# Side-chain substitutions in a minibinder against Thermocladium SRP19

The site on the signal recognition particle 19 kDa protein (SRP19) from Thermocladium posed a mixed chemical problem. Arginine and lysine side chains lay among aromatic rings and an exposed proline, so a binder had to cover nonpolar surface while accommodating nearby charges.

Target sequence: MRGLMRRNRLIVWRVNLAAIPRRRGRAVPKNLAIKDPSLEEIANAMRRLGLEPETHPEKRYPSLWFDESVNGYVSAVKSEDVKRRRILIEIARIIKTSREAEARS

Starting 79-residue minibinder: MKINVEKVMDGISELAENGPLYFKFENGSLVAIMKDEFGFMAFLFSKDNDLLLESEPIEDEEEIKQKVREMIKIVEAAQ

Predicted complex (target, then binder):
Amino acid sequence: MRGLMRRNRLIVWRVNLAAIPRRRGRAVPKNLAIKDPSLEEIANAMRRLGLEPETHPEKRYPSLWFDESVNGYVSAVKSEDVKRRRILIEIARIIKTSREAEARS
Amino acid sequence: MKINVEKVMDGISELAENGPLYFKFENGSLVAIMKDEFGFMAFLFSKDNDLLLESEPIEDEEEIKQKVREMIKIVEAAQ
Repeated sequence: MRGLMRRNRLIVWRVNLAAIPRRRGRAVPKNLAIKDPSLEEIANAMRRLGLEPETHPEKRYPSLWFDESVNGYVSAVKSEDVKRRRILIEIARIIKTSREAEARS
Repeated sequence: MKINVEKVMDGISELAENGPLYFKFENGSLVAIMKDEFGFMAFLFSKDNDLLLESEPIEDEEEIKQKVREMIKIVEAAQ
């Protein structure tokens, strides 16, 4: 077996993109935060970035507070050259743009 | 008060996909460690349940132990 086959695994929680305080799990700038982001929106954004997302709605963010409306994460393999924060920002931009396009129609 | 690091590391070694495993510290901080099919993830919370650190998924057991050691050092420095 030639070395490790596993690559950088990206886990994006709904909490990571949500319009909540950074200390509660937001991982994008406030101006890019999404109100009530869905796993489907995250997965669709990942597909547009060329990733192959796997949606896991049953996963609970392990804080001591629970809000079931923010449960779940989407998983994908990313290139080692691309940092998680950069992908999170791009996902947030895609979701915002998609929501703005729908609002105009 | 001193954190029993060996007990924390033993807990990580025995962790199954039924987590999270929680370690509560005297100053009220909490380290949560979970394992699923994509590996381990570790989280450091303040006494007020504010997230201070969140790891990326880590498949290697020794690597997650090292990440948790870093979190424990942060807790110890805050005492």

All structures and effects on binding were computed, and none was measured. Each round introduced substitutions into the incumbent, the best design up to that point, and was compared with it. Substitution positions refer to the binder.

## The third strand and nearby loops

Round 1 substituted F to E at position 45, a third-strand residue that lay against target P62 and S63. The variant ranked worse. It yielded no reliable bound structure, but a carboxylate was probably a poor replacement for a ring covering proline.

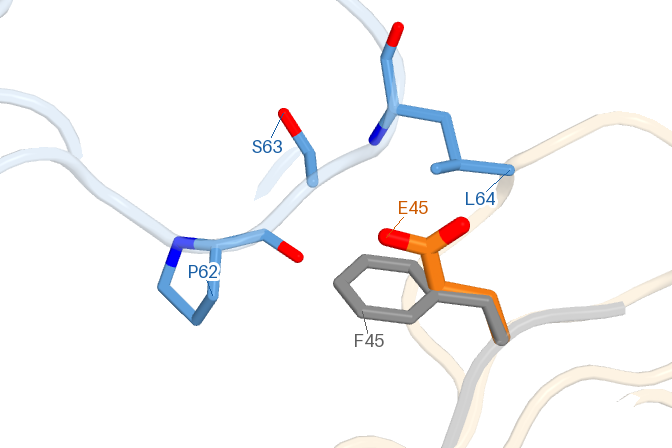
F to E at position 45, overlaid on the incumbent's pose near target P62, S63 and L64, with the old side chain gray, the new one orange and target residues blue. Only one of the repeated predictions is pictured each time, with dashes for its possible hydrogen bonds; some don't hold up in repeat predictions, and the text doesn't count them.

Round 2 combined two loop substitutions, D to L at position 50 and E to Q at position 59. The aspartate had formed salt bridges with target R23 and R24, and the glutamate had touched target R6. The modelled interaction became weaker, and the binder's placement was uncertain. Removing acidic groups beside arginines may have been responsible.

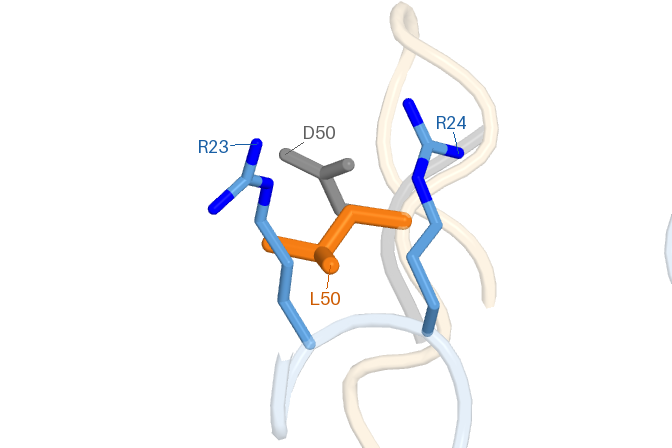
D to L at position 50, overlaid on the incumbent's pose near target R23 and R24.

Round 3 paired N to H at position 49 with E to L at position 56, both in loops. Binder N49 had made a backbone hydrogen bond to target R24 and touched L64, while E56 only grazed target R84. The pair was predicted to impair binding. Without a dependable structure, the cause remained unclear.

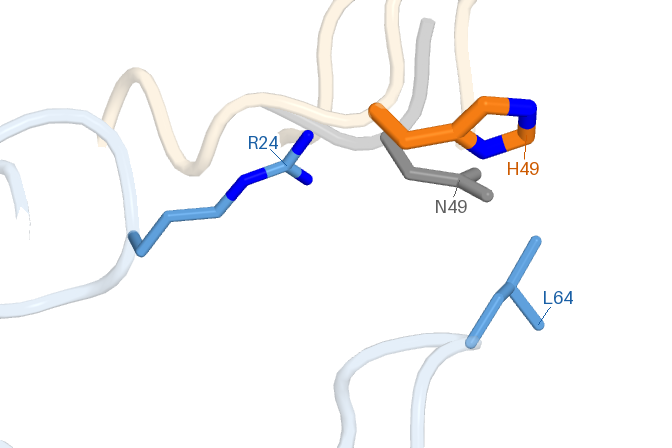
N to H at position 49, overlaid on the incumbent's pose near target R24 and L64.

## The patches around target Y73 and P62

Round 4 introduced P to I at position 20, in the first strand, and F to Y at loop position 38. The proline had rested on target P62, and the phenylalanine on target R9, I11, H56, Y73 and S75. This design ranked better and became the incumbent. Binder Y38 kept those contacts and added hydrogen bonds to target E54 and H56, whereas I20 only brushed P62. A hydroxyl reaching the polar edge of the patch was a plausible explanation, although neither substitution was tested alone.

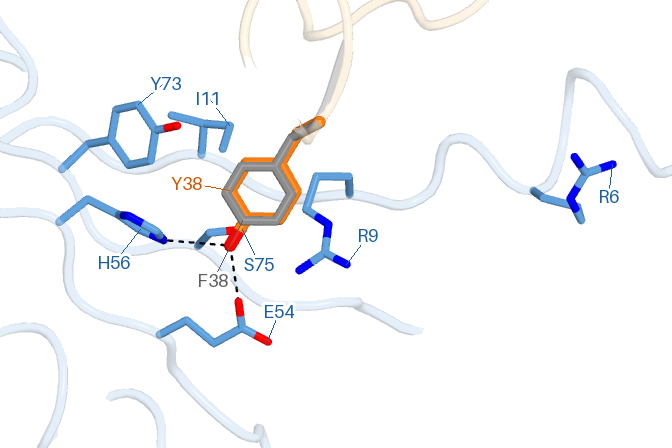
F to Y at position 38, with target R9, I11, E54, H56, Y73 and S75.

Round 5 tested M in place of F at position 43, where the third strand met target Y61 and P62. The modelled interaction weakened, and no bound arrangement was well defined. Methionine is nonpolar but flexible, suggesting that the flat, rigid ring mattered.

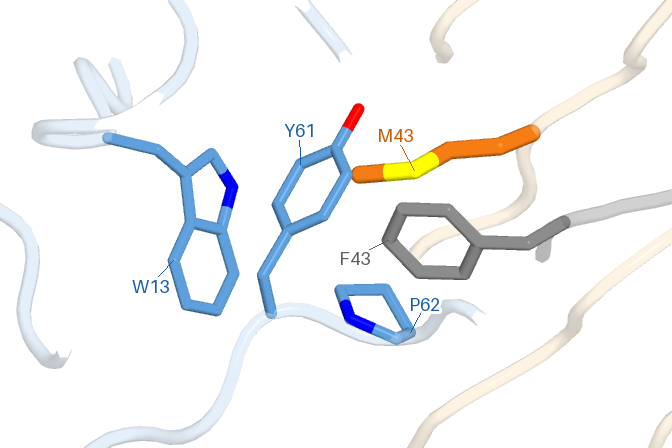
F to M at position 43, with target W13, Y61 and P62.

Round 6 made F to E at position 43, beside the same target residues, and D to K at position 50, the partner of target R23 and R24. The variant ranked far worse and could not be placed reliably. A charge in a nonpolar patch and a lysine facing arginines were both likely liabilities.

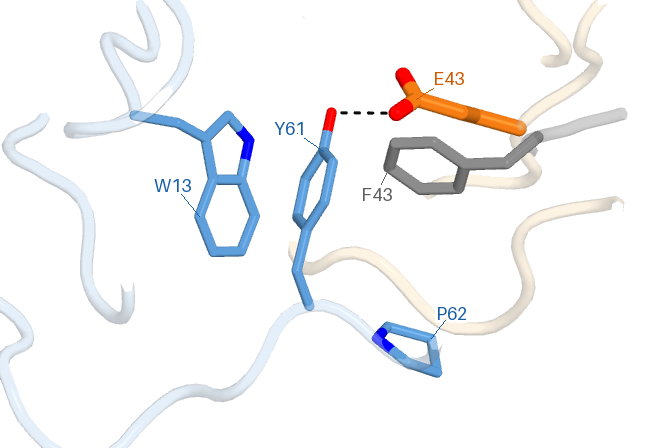
F to E at position 43, with target W13, Y61 and P62.

## Polar contacts around target K59 and Y61

Round 7 substituted D to S at position 36 and E to V at position 59. Binder D36, in the second strand, had formed a salt bridge with target K59 and a hydrogen bond with Y73, while E59 now scarcely reached target R6. The substitutions were predicted to impair binding. V59 touched R6, but S36 hardly met either former partner. Binder N18 gained a hydrogen bond to K59, while binder E37 lost its salt bridge to that lysine and approached the like charge of target E54. Disruption of this polar network probably contributed.

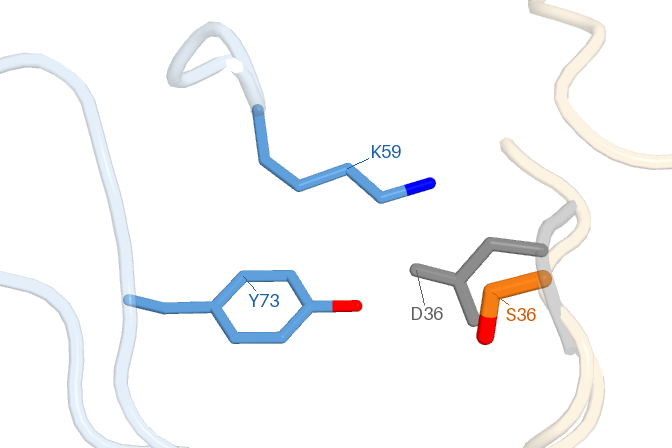
D to S at position 36, with target K59 and Y73.

Round 8 joined D to N at position 36, the contact with target K59 and Y73, to N to K at position 49, whose backbone bonded to target R24. The modelled interaction became much weaker, with no trustworthy pose. Both substitutions made the binder more positive, which may have been unfavorable against this basic surface.

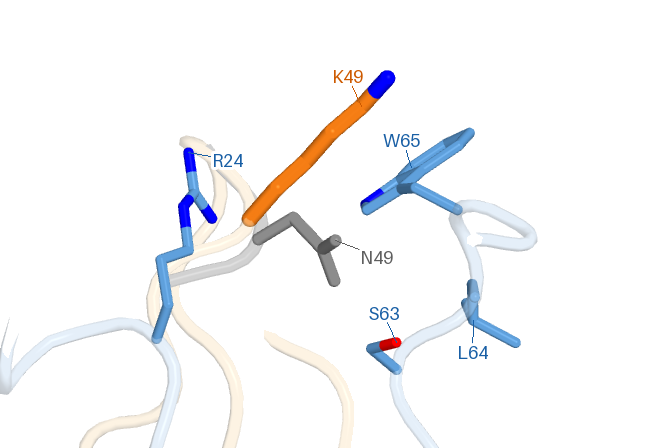
N to K at position 49, overlaid on the incumbent's pose near target R24, S63, L64 and W65.

Round 9 combined Y to E at position 22, a first-strand contact with target L64, and E to H at position 54, a fourth-strand residue hydrogen-bonded to target Y61. This variant ranked far worse. Its binding geometry was unresolved, so lost nonpolar contact could not be distinguished from a lost hydrogen bond as the cause.

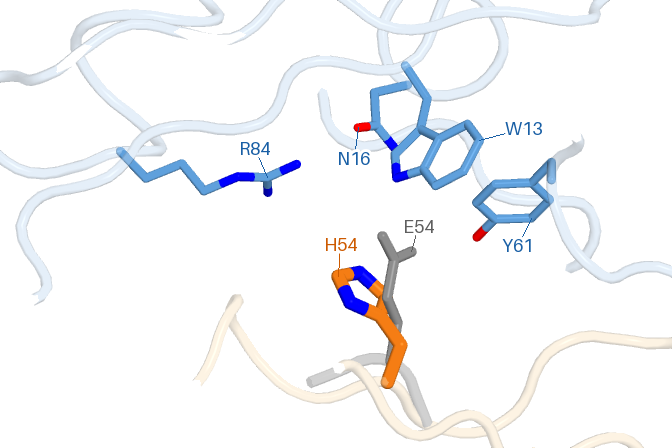
E to H at position 54, overlaid on the incumbent's pose near target W13, N16, Y61 and R84.

## Strands facing the target loop from Y61 to W65

Round 10 made Y to F at position 22, removing only the hydroxyl from the ring beside target L64. The substitution was predicted to impair binding. F22 lay against target W65 instead, as did binder I20. The hydroxyl may have helped position the ring, although no hydrogen bond from it was evident in that incumbent.

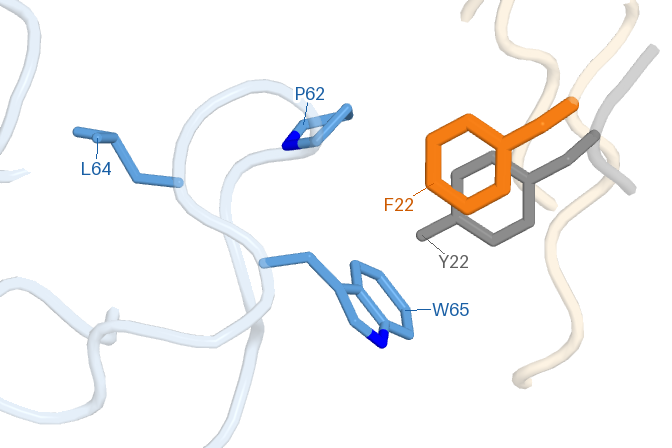
Y to F at position 22, with target P62, L64 and W65.

Round 11 introduced D to T at position 36, which engaged target K59 and Y73, and F to T at position 45, which covered target P62 and S63. The design ranked far worse and gave no credible complex. Threonine offered neither the charge nor the broad ring, and either loss could have mattered.

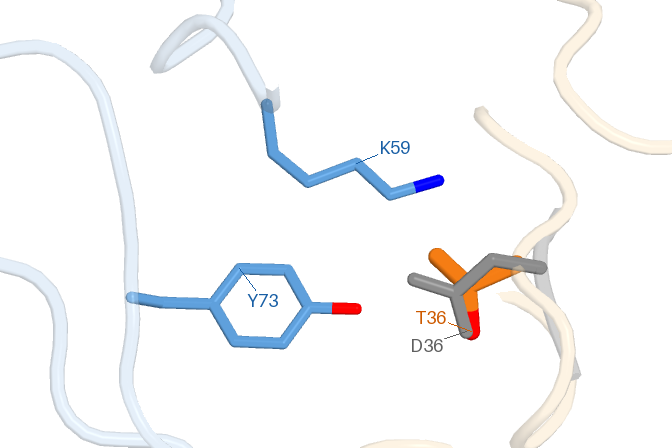
D to T at position 36, with target K59 and Y73.

Round 12 substituted D to Y at loop position 48, which had marginal contact with target R24, and E to Y at position 54, the partner of target Y61. The modelled interaction grew stronger, and both substitutions were carried forward. Binder Y54 lay against target R84, while Y48 only skimmed R23. Binder E56 gained a hydrogen bond to target N8 and a salt bridge with K78, and F45 reached target Y61. Contacts from binder Y38 to I11 and F43 to Y61 disappeared, as did the salt bridge from D50 to R23. Tyrosine often sits well against arginine, but the paired substitutions and rearrangement prevented firm attribution.

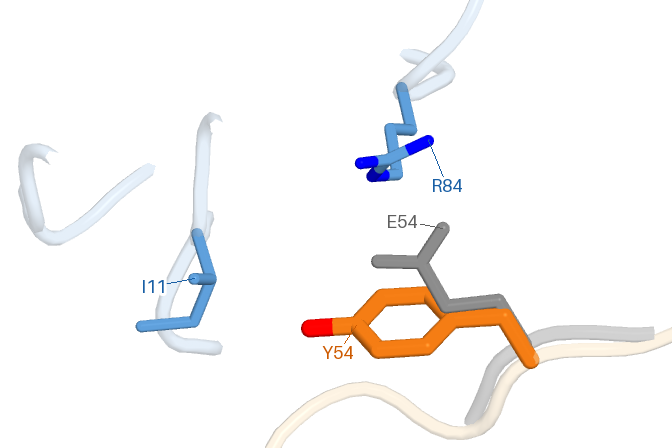
E to Y at position 54, with target I11 and R84 and the earlier binder overlaid on the new pose.

Round 13 tested F to K at position 45, where the ring now spanned target Y61, P62 and S63. The variant ranked worse. K45 hydrogen-bonded to the P62 backbone, but binder Y22 lost the bond it had by then formed to that backbone, and E56 lost its bond to target N8. As with glutamate, a charged side chain apparently could not replace the ring's coverage.

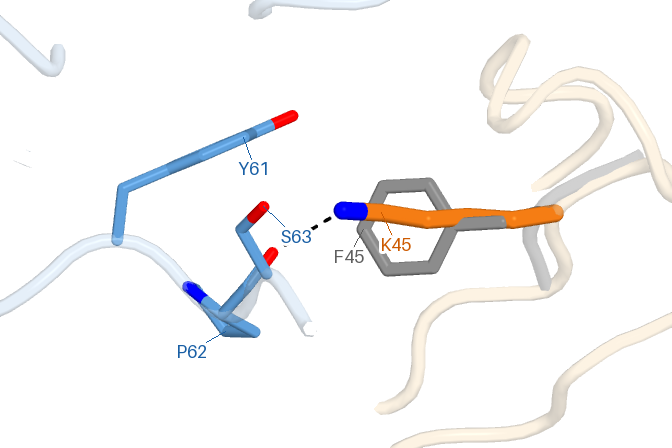
F to K at position 45, with target Y61, P62 and S63.

## The target strand bearing R9, I11 and W13

Round 14 made P to V at position 57, a loop residue resting on target R9 and I11. It was predicted to improve binding and was retained. V57 had the same partners, binder Y38 gained contact with target E54, and binder E56 lost its links to N8 and K78. The contacts did not clearly explain the gain, though valine may have let the loop settle more favorably.

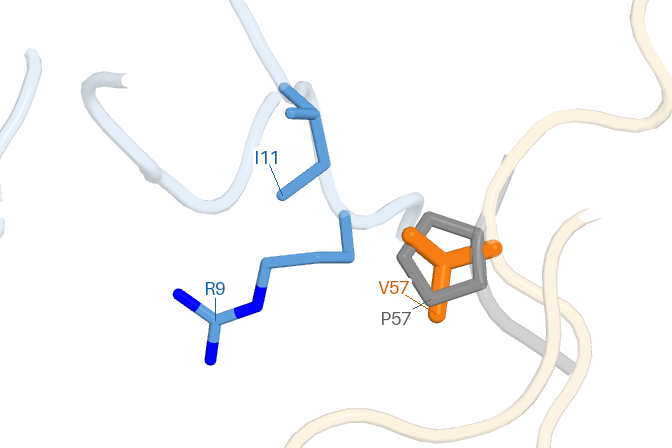
P to V at position 57, with target R9 and I11.

Round 15 combined Y to I at position 22 with F to M at position 43. Both rings had touched target P62, and Y22 had also bonded to its backbone and contacted L64. The modelled interaction became far weaker. I22 met target W65, M43 met W13 and P62, and binder E56 regained its bond to N8. Since methionine alone had ranked worse, both substitutions may have contributed, with isoleucine unable to supply the hydroxyl's hydrogen bond.

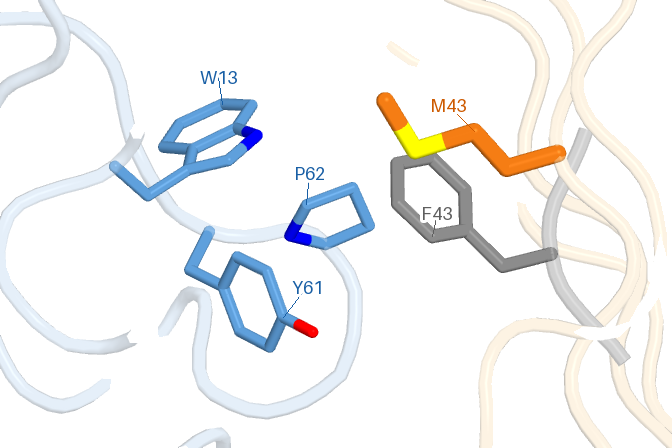
F to M at position 43, with target W13, Y61 and P62.

Round 16 substituted Y to L at position 38, whose side chain touched target R9, Y73 and S75 and hydrogen-bonded to target E54 and H56. The design ranked far worse. L38 retained only R9 and Y73, and binder M41 lost target I11. Leucine probably lacked both the reach and the polar tip that this patch favored.

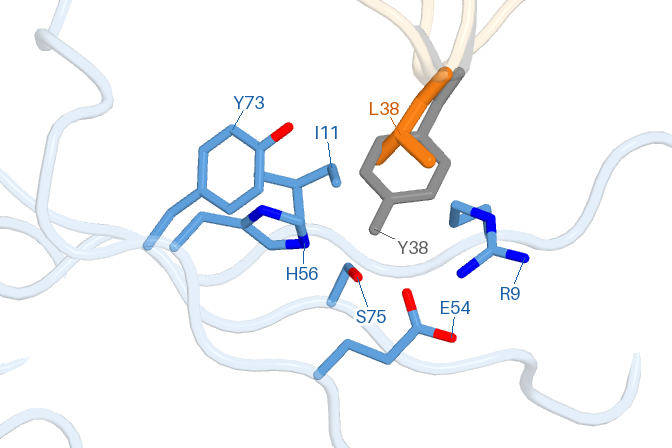
Y to L at position 38, with target R9, I11, E54, H56, Y73 and S75.

Round 17 introduced M to I at position 34, a second-strand residue contacting target W13 and P62. The modelled interaction strengthened, making this the incumbent. Binder I34 and I20 now both lay against target P62 and W65, and E56 bonded to target N8. The salt bridge from binder D36 to K59 and a hydrogen bond from N49 to target S63 were lost. A branched, strand-favoring side chain may have provided a firmer nonpolar surface.

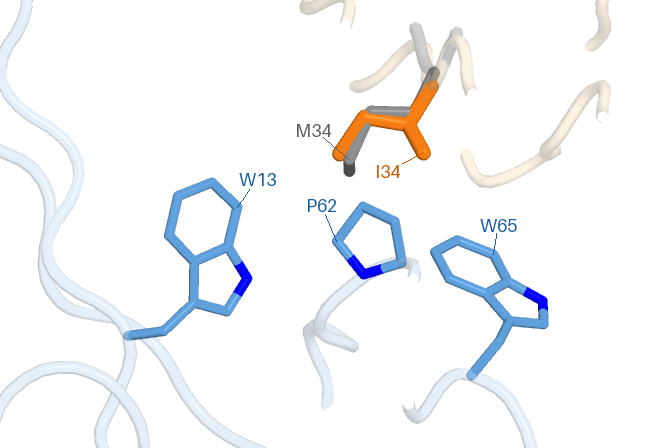
M to I at position 34, with target W13, P62 and W65.

Round 18 made F to D at position 43, now against target W13 and P62. The substitution was predicted to impair binding severely, and no convincing pose emerged. Placing a short carboxylate against these rings was probably costly.

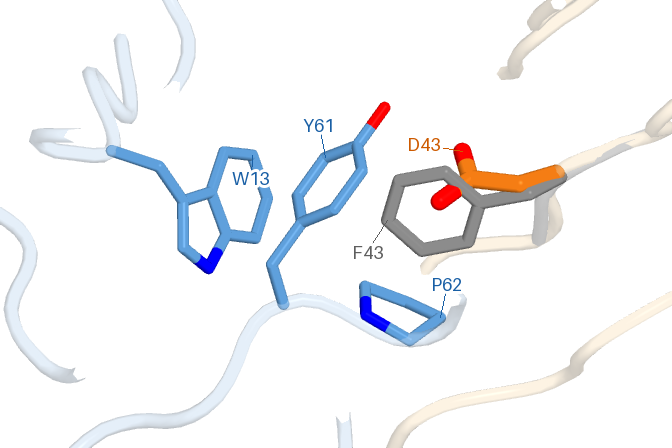
F to D at position 43, overlaid on the incumbent's pose near target W13, Y61 and P62.

Round 19 tested V to I at position 57, beside target R9 and I11. The variant ranked far worse. I57 kept both partners, but binder I34 moved from target P62 and W65 to W13, and I20 lost W65. Binder F43 and D50 gained contacts with target Y61 and R23, respectively. The extra carbon may have shifted the binder, although local contacts did not explain so large an effect.

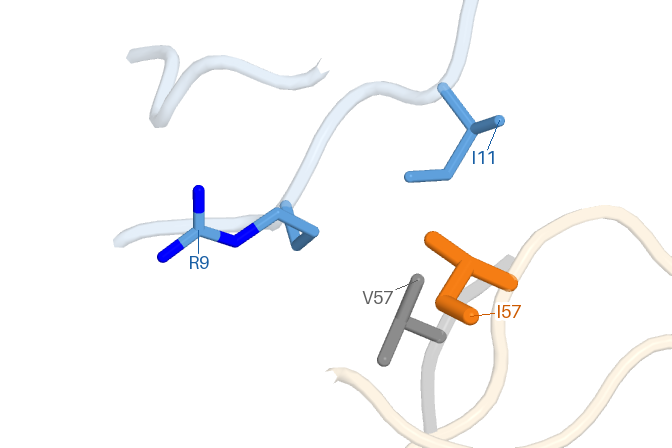
V to I at position 57, with target R9 and I11.

## The assembled interface

The best design came from round 17 and carried I20, I34, Y38, Y48, Y54 and V57. It ranked far better than the starting design, and its interface was predicted with confidence.

Final sequence: MKINVEKVMDGISELAENGILYFKFENGSLVAIIKDEYGFMAFLFSKYNDLLLYSEVIEDEEEIKQKVREMIKIVEAAQ

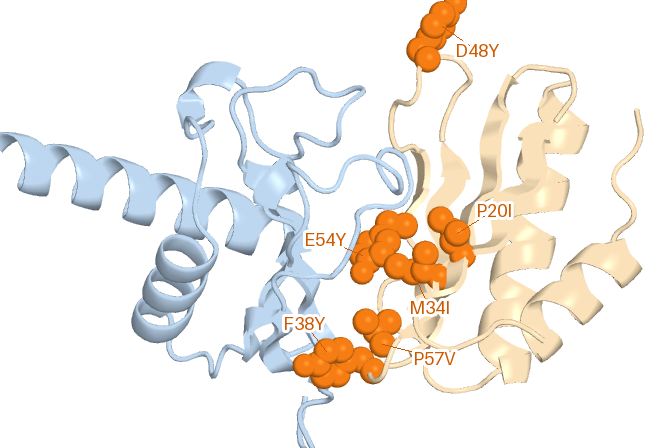
The final complex, with the target pale blue, the binder pale orange and side chains differing from the start as orange spheres.

The predictions favored nonpolar coverage of target W13, P62 and W65, with phenylalanine at binder positions 43 and 45 and isoleucine at 34, supported by I20 and M41. They favored tyrosines whose hydroxyls could find partners: position 38 reaching target E54 and H56, and position 22 reaching the P62 backbone. Valine suited position 57, against target R9 and I11. Support for tyrosine at 54 near target R84 and aspartate at 36 near target Y73 and K59 was less direct, coming only from paired substitutions.

The predictions argued against charged residues at 43 or 45, methionine at 43, phenylalanine at 22, leucine at 38 and isoleucine at 57. They also suggested caution in removing acidic groups or adding lysines at positions 36, 49 and 50, near the target's basic loops.